# Reading an Interface Round by Round: A Minibinder for a UTRA Domain

Target, UTRA domain-containing protein from Streptomyces: MRALTQDIAIEDNAPYYLLEVTRQPGQKDEITEDVMSGAAVREAIVLELAVGTGEIEQNDPSEVVVRWTHRGQTTRSCTYSKVC

Starting binder, a 93-residue minibinder: SSEENYVLYLARKFLEVQVKRLAKALKNASPEAVEIEQDEALATLDNLIAIIEDPKAKKRAKKIRSKYADQIENAKSYEELKKILKKVVKELQ

Predicted complex (target, then binder):
């Protein structure tokens, strides 16, 4: 499984900010925000990649982005940013 | 068996998150929005089936997918889809 073998650049003990944007066709995008521990972020990313259909778009120490597409269009993104 | 239980946990958790998104989204989602969520739910079940190595557990997951596939594909609203996915979550427990 990609997520179980992939090196995800999340620091488990650091706090992260989640910005989730979900496309609502014909309607305003839905936005969800949260603060999560790095460990919680890692578990969420494993879920998104291994079972869900998310794909890593960015995998940097300061920011990891998971993106979903449907028929070539982005339908949801989750941006996990390390809180400085 | 422990890895299988973890995979089933992940599938349940993902669908529960989807159910929560559907509960909070606008009541009268467009047909395209419903289709996106239908396709995501079916893909989650397909990914679960693909990940499971134990033949008995894989067969159970295939039965659950088959039992609910038509209902998921025919849901006309987020509310209908939410109700169906709650049943799927229960069967994965």
């Amino acid at each position: 499984m990609r997520a179980l073998t992939q090196d995800i650049a999340i620091e488990d003990n650091a706090p992260y900010y989640l910005l989730e944007v979900t496309r609502q066709p014909g309607q305003k995008d839905e936005i969800t925000e949260d603060v999560m521990s790095g460990a919680a972020v890692r578990e969420a990313i494993v879920l998104e990649l291994a079972v869900g259909t998310g794909e890593i778009e960015q995998n940097d120490p300061s920011e990891v982005v998971v993106r979903w597409t449907h028929r070539g269009q982005t339908t949801r993104s989750c941006t996990y940013s390390k809180v400085c | 068996s422990s890895e299988e239980n973890y995979v089933l946990y992940l599938a349940r958790k993902f669908l529960e998150v989807q159910v929560k998104r559907l509960a909070k989204a606008l009541k009268n989602a467009s047909p395209e929005a419903v289709e996106i969520e239908q396709d995501e739910a079916l893909a989650t079940l397909d990914n679960l089936i693909a990940i499971i190595e134990d033949p008995k557990a894989k067969k159970r997951a295939k039965k659950i997918r088959s039992k609910y596939a038509d209902q998921i594909e025919n849901a006309k609203s987020y509310e209908e889809l939410k109700k169906i996915l709650k049943k799927v979550v229960k069967e994965l427990q």

UTRA domains are best known as the ligand-sensing part of many bacterial transcription regulators. All structures and outcomes here are computed, drawn from a model's judgment of each interface; none is measured.

The target site has two characters. One is a helix offering Val46, Leu47, Ala50 and Val51, with Glu43 at its edge and Gly52 and Thr53 just beyond. The other is more polar: strand residues Glu20, Glu30, Trp68, His70, Thr75 and Arg76, with loop residues Gln24 to Gln27 and Arg71.

The binder answers mainly with two helices. On helix 1, Leu10, Lys13 and Phe14 lie against target Leu47, while Tyr9 hydrogen-bonds to Glu43. On helix 2, Ile36 covers target Pro25, His70 and Thr75, Glu35 forms a salt bridge with Arg71, Asp39 hydrogen-bonds to His70, and Asn47 hydrogen-bonds to the backbone of Val51 and Gly52.

Each round alters the incumbent, the best design so far.

## Round 1: p.Ala43Pro + p.Tyr78Leu

These two swaps are tried on the starting design. Predicted affinity decreases sharply, and the incumbent stays. Ala43, on helix 2, lies near target Val51 and Thr53; Tyr78, on helix 4, grazes Gln24. The model finds no reliable placement for the new design. Proline tends to break helices, a likely contributor, though the round cannot separate the two swaps.

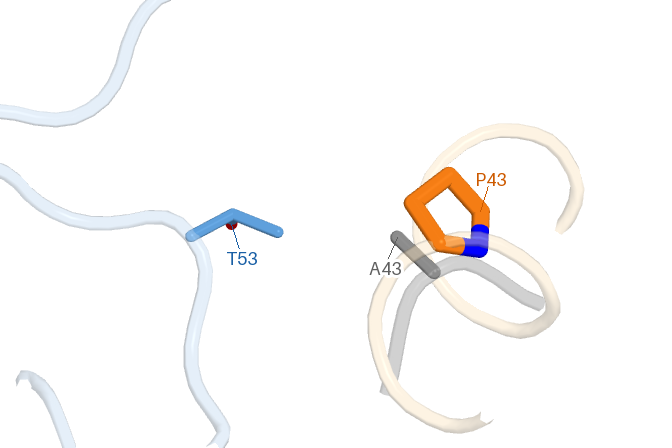
Binder p.Ala43Pro near target Thr53, with the old side chain in gray, the new one in orange and the target's residues in blue. In every panel, a dashed line is a polar contact in that particular model; only those that persist from model to model count as bonds in the text.

## Round 2: p.Thr44Val + p.Ile51Leu

Two helix 2 swaps come next. Together they are predicted to boost binding, and both are carried forward. Val44 still rests on target Val51, and Leu51 still covers Met1. Valine is the greasier partner for another valine, which may help, but neither swap is tested alone.

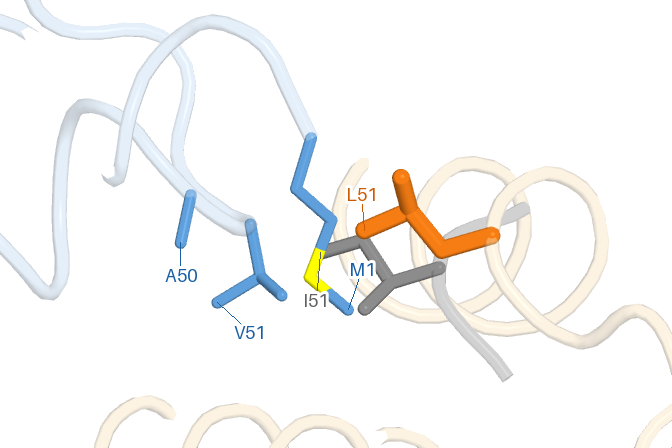
Binder p.Ile51Leu beside target Met1, Ala50 and Val51.

## Round 3: p.Glu3Asp + p.Ile36Arg + p.Val44Tyr

This trio is predicted to diminish binding severely, so the incumbent is kept. Arg36 still touches target His70 and Thr75 and gains a hydrogen bond to the backbone of Arg23, while Tyr44 stays against Val51. Asp3 loses the contact Glu3 had with Met1. Placing a positive charge near target Arg23 and Arg71 may be costly, but the swaps are not separated.

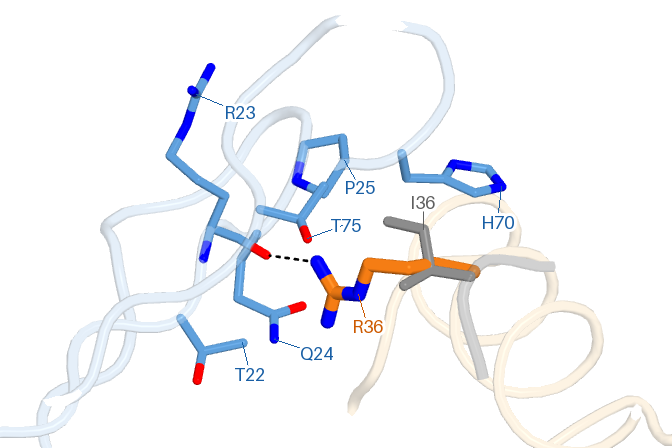
Binder p.Ile36Arg among target Thr22, Arg23, Gln24, Pro25, His70 and Thr75.

## Round 4: p.Glu32Asp + p.Asp39Glu

Here two acids on helix 2 trade lengths. Predicted affinity decreases, and neither swap is kept. Asp32 still meets target Pro25. Glu39 keeps the hydrogen bond to His70 but loses the packing against it. The charge is unchanged at both positions, so side-chain length is the plausible issue.

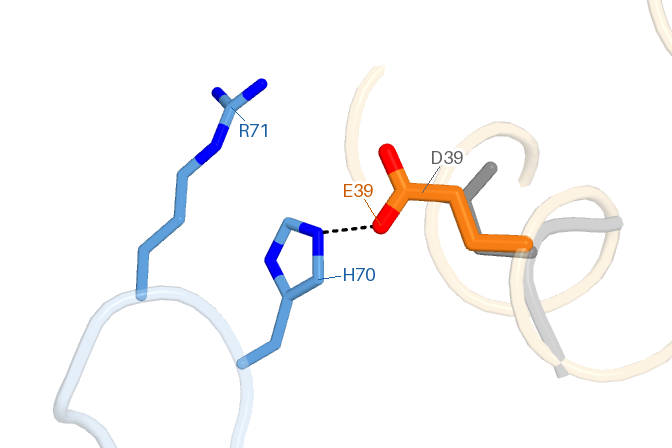
Binder p.Asp39Glu beside target His70 and Arg71.

## Round 5: p.Ala11Leu + p.Lys13Phe

Both swaps add bulk to helix 1, and the pair is predicted to diminish binding; the incumbent stands. Lys13 lay along target Leu47, whereas Phe13 holds no steady contact, and neither does Leu11. Val44 also loses its hold on Val51. The larger side chains may fit poorly here, since their extra greasy surface finds no partner.

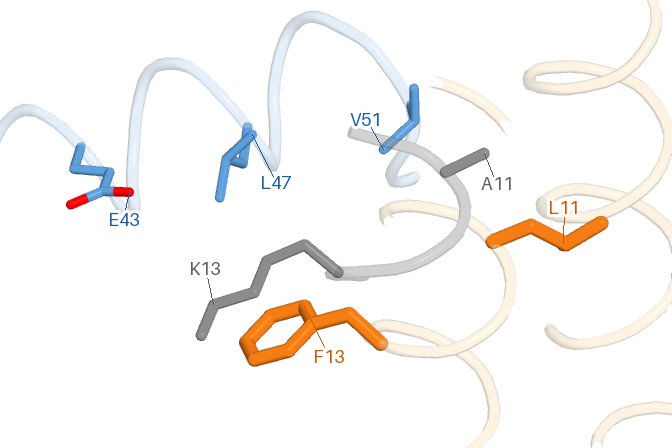
Binder p.Lys13Phe and p.Ala11Leu near target Glu43, Leu47 and Val51.

## Round 6: p.Leu10Met + p.Ser30Val

One swap is on helix 1, the other in the loop before helix 2. Predicted affinity decreases, and the incumbent remains. The contacts do not explain why: Met10 still covers target Leu47 and Val51, and Val30 gains packing on Pro25. Two outlying contacts, Tyr6 with Leu4 and Val7 with Met1, disappear.

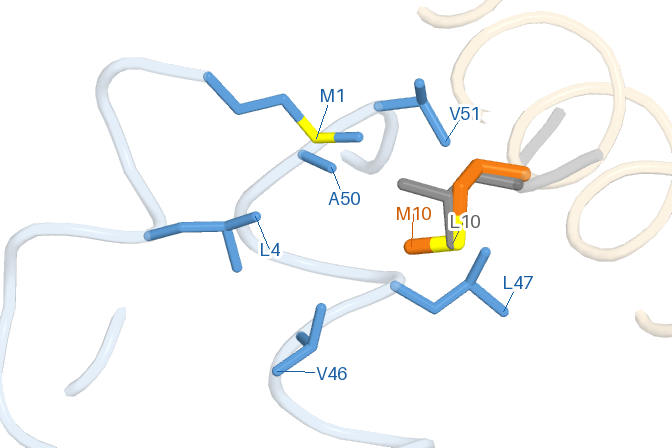
Binder p.Leu10Met facing target Met1, Leu4, Val46, Leu47, Ala50 and Val51.

## Round 7: p.Leu26Phe + p.Ser30Pro + p.Glu35Leu

Two loop swaps join one on helix 2. The set is predicted to diminish binding and is dropped. Phe26 gains packing on target Gln24 and Glu30, and Pro30 on Gln27. Leu35 still touches His70 but cannot form the salt bridge that Glu35 makes with Arg71. That lost charge pairing is a reasonable suspect, though not an isolated one.

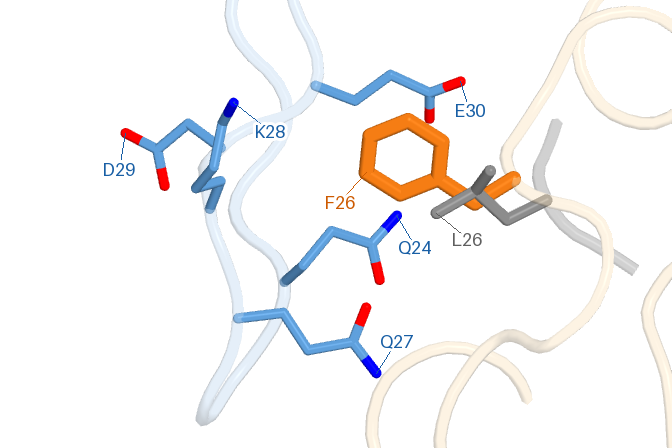
Binder p.Leu26Phe near target Gln24, Gln27, Lys28, Asp29 and Glu30.

## Round 8: p.Phe14Val + p.Glu37Gly + p.Ile52Leu

These three swaps are predicted to boost binding, and all become part of the incumbent. Val14, on helix 1, keeps target Leu47 and Gly52 while giving up Glu48 and Val51. Positions 37 and 52 have no steady target contact before or after. Elsewhere, Arg21 gains a salt bridge with Glu20. A smaller side chain at 14 may sit more comfortably, but the credit remains shared.

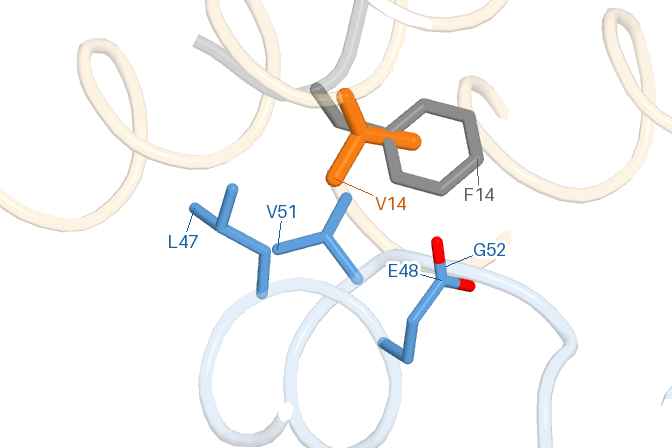
Binder p.Phe14Val against target Leu47, Glu48, Val51 and Gly52.

## Round 9: p.Leu10Phe + p.Tyr78Asp

With this pair, predicted affinity decreases sharply, and the incumbent holds. Phe10 reaches more of the target helix, touching Val46, Leu47, Ala50 and Val51. Asp78 loses the hydrogen bond that Tyr78 makes to Gln24. The larger ring at 10 may crowd the helix despite its added contacts; the lost bond at 78 may matter too.

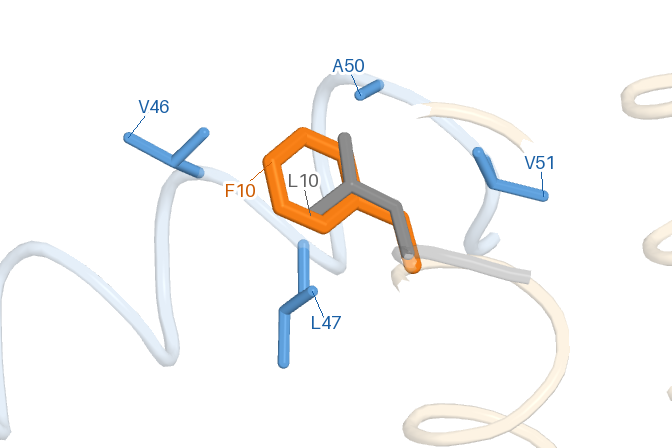
Binder p.Leu10Phe over target Val46, Leu47, Ala50 and Val51.

## Round 10: p.Ala29Gln + p.Ile36Tyr + p.Ala43Leu

This set is predicted to diminish binding severely, and none of it is retained. Tyr36 keeps all of Ile36's partners, adds target Gln24 and hydrogen-bonds to Thr75; Leu43 now packs on Thr53. Yet Arg21 loses its salt bridge with Glu20, and Ser30 its hydrogen bond to the backbone of Pro25. The added bulk may disturb its surroundings.

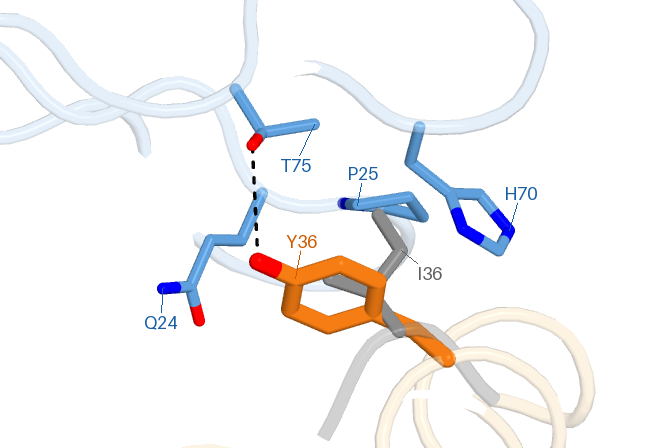
Binder p.Ile36Tyr among target Gln24, Pro25, His70 and Thr75.

## Round 11: p.Glu3Asp + p.Glu32Asp

Two glutamates are shortened, and predicted affinity decreases; the incumbent stays. Residue 3 has no steady target contact in either form, and Asp32 still lies on target Pro25. The visible loss is indirect: Glu40 no longer forms its salt bridge with Arg76. The contacts do not show how either swap would cause that.

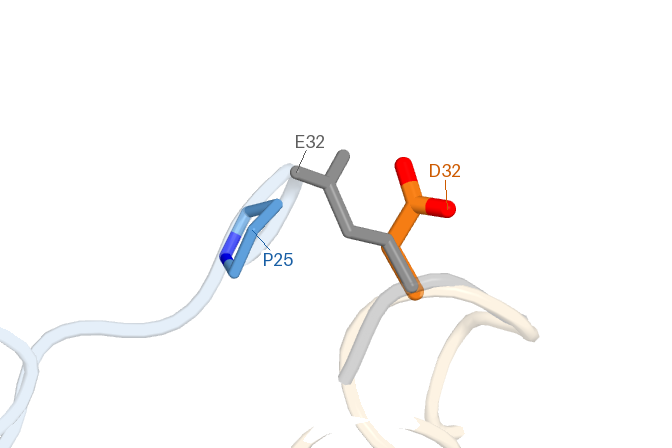
Binder p.Glu32Asp beside target Pro25.

## Round 12: p.Arg21Leu + p.Ile36Thr

The pair is predicted to diminish binding and goes no further. Leu21 still covers target Arg76 and removes a like-charge clash, but also forfeits the salt bridge with Glu20. Thr36 gains a hydrogen bond to His70 while losing Pro25. Threonine's smaller, more polar side chain probably gives this greasy contact less to work with.

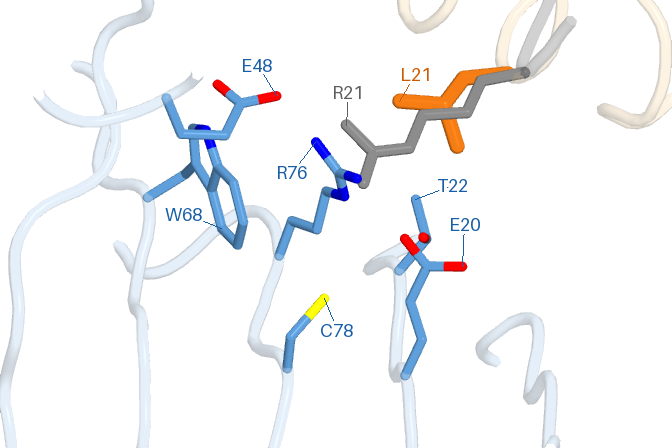
Binder p.Arg21Leu near target Glu20, Thr22, Glu48, Trp68, Arg76 and Cys78.

## Round 13: p.Ala29Gly + p.Glu32Asp + p.Leu48Ser

Predicted affinity decreases sharply with this trio, which is set aside. Gly29's backbone gains a hydrogen bond to target Gln27, but Asp32 only grazes Pro25, and Ser30 and Ile36 lose their contacts with that same proline. Glycine loosens a loop, which may contribute to the weaker grip here.

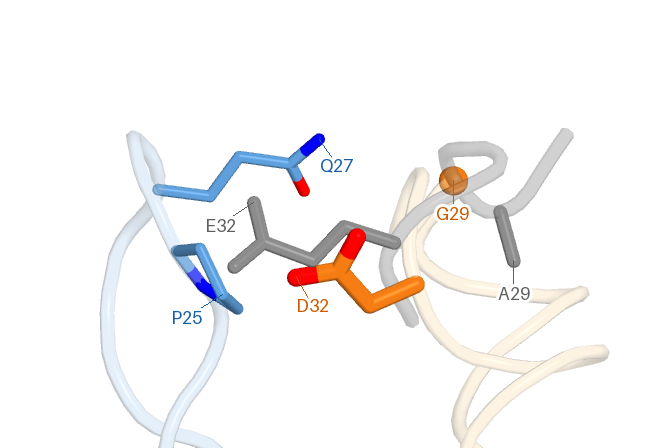
Binder p.Glu32Asp and p.Ala29Gly near target Pro25 and Gln27.

## Round 14: p.Ile36Leu + p.Glu40Leu

These helix 2 swaps are predicted to diminish binding severely, leaving the incumbent in place. No dependable arrangement emerges, so new contacts cannot be read. In the incumbent, Ile36 covers target Pro25, His70 and Thr75, and Glu40 pairs with Arg76. Leucine at 40 cannot supply that negative charge, a likely part of the problem.

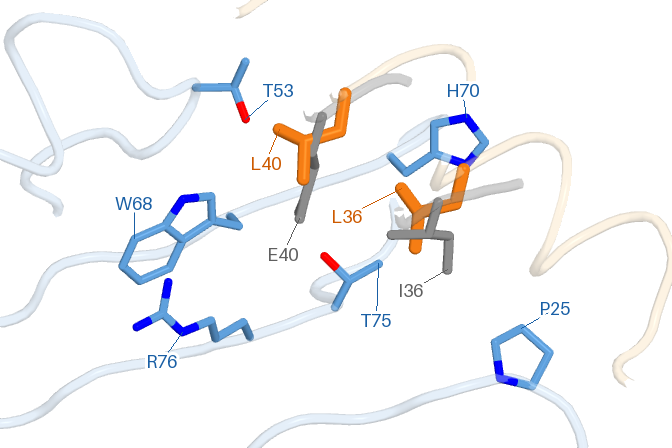
Binder p.Ile36Leu and p.Glu40Leu near target Pro25, Thr53, Trp68, His70, Thr75 and Arg76.

## Round 15: p.Val17Asp + p.Leu26Asp

Two greasy residues become acids. The pair is predicted to boost binding, and both swaps are carried forward. Position 17, on helix 1, has no steady target contact in either form, and loop residue 26 only skims target Gln27 and Glu30. Two contacts even vanish: Arg21 with Glu20, and Ala33 with Gln24. The interface does not explain the gain; polar side chains may simply suit these sparsely covered positions.

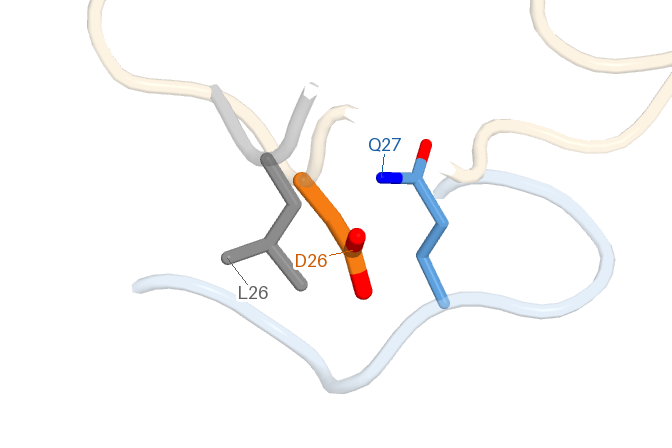
Binder p.Leu26Asp near target Gln27.

## Round 16: p.Leu10Glu + p.Val44Lys + p.Asn47Asp

Three interface positions change together, and predicted affinity decreases sharply; the incumbent is unchanged. The model offers no credible placement. Leu10 had covered target Leu47 and Val51, Val44 had skimmed Val51 and Gly52, and Asn47 had hydrogen-bonded to the backbone of both. Putting charges against a largely greasy surface is the probable fault.

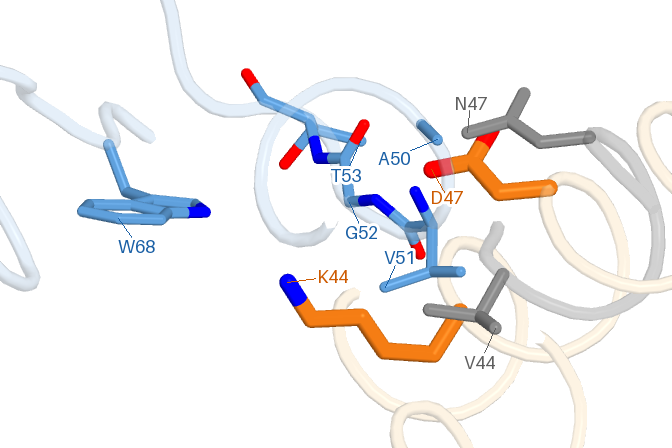
Binder p.Asn47Asp and p.Val44Lys near target Ala50, Val51, Gly52, Thr53 and Trp68.

## Round 17: p.Ala57Val + p.Glu79Asp

This pair is predicted to leave binding essentially unchanged, so the incumbent stays. Residue 57, on helix 3, and residue 79, on helix 4, make no steady target contact before or after. Mild swaps away from the interface plausibly have little to disturb.

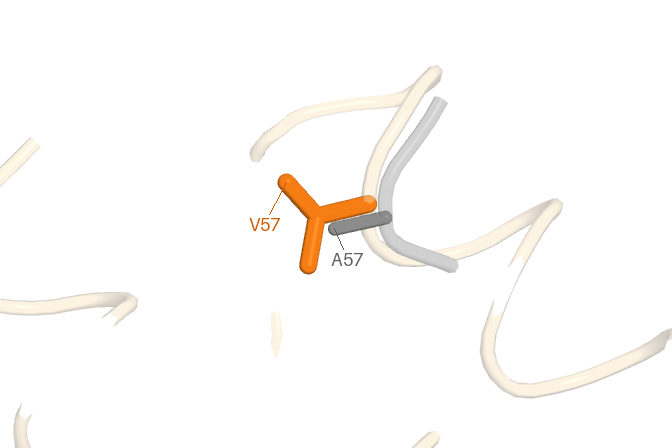
Binder p.Ala57Val, with no target residue close enough to be drawn.

## Round 18: p.Val7Ala + p.Asp26Glu

Predicted binding again holds level, and the incumbent is retained. Ala7 drops a faint touch on target Val51, while Val14 gains packing there. Glu26 still skims Gln27, keeping the negative charge of Asp26, which may be why little changes.

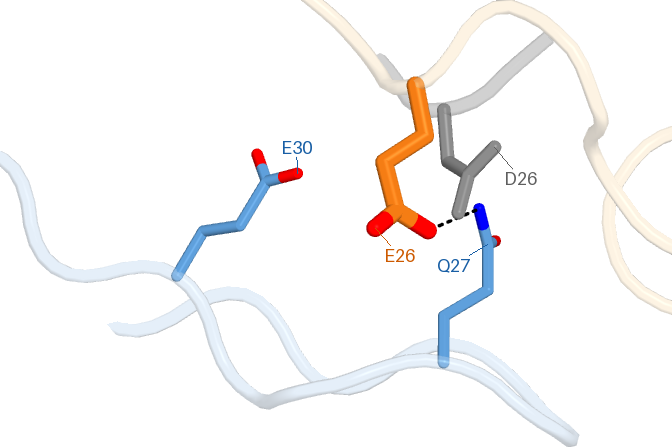
Binder p.Asp26Glu near target Gln27 and Glu30.

## The Best Design

The best design carries p.Thr44Val + p.Ile51Leu + p.Phe14Val + p.Glu37Gly + p.Ile52Leu + p.Val17Asp + p.Leu26Asp. Its predicted affinity is far higher than the starting design's, and its modelled interface is confident.

Final binder: SSEENYVLYLARKVLEDQVKRLAKADKNASPEAVEIGQDEALAVLDNLIALLEDPKAKKRAKKIRSKYADQIENAKSYEELKKILKKVVKELQ

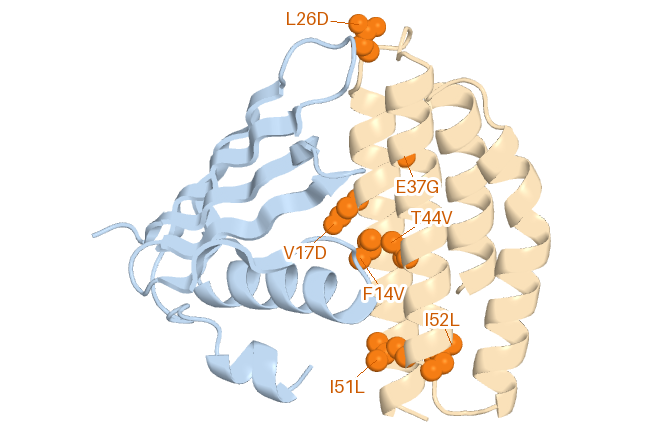
The whole final complex, target in pale blue and binder in pale orange, with side chains that differ from the start shown as orange spheres.

## What This Target Wants from a Binder

The predictions favor a greasy, well-fitted helix 1 against target Leu47 and Val51. Leucine suits position 10: methionine, phenylalanine and glutamate all appear in weaker sets. Valine at 14 and 44 belongs to improved sets, whereas tyrosine or lysine at 44 does not. Lysine at 13 looks preferable to phenylalanine.

Around Pro25, His70 and Thr75, isoleucine at 36 is the safest choice, since arginine, tyrosine, threonine and leucine all accompany losses. Nearby, the predictions favor keeping acids: Glu35 for Arg71, Glu40 for Arg76, Asp39 for His70, and full-length Glu32 by Pro25. Asn47, which holds the backbone of Val51 and Gly52, and Tyr78, near Gln24 and Gln27, also merit keeping.

What to avoid is extra bulk at 43, charge at 10 or 44, and the assumption that more contacts mean stronger predicted binding. Polar residues appear welcome at 17 and 26. Because every round combines swaps, these are leanings to test singly, not settled rules.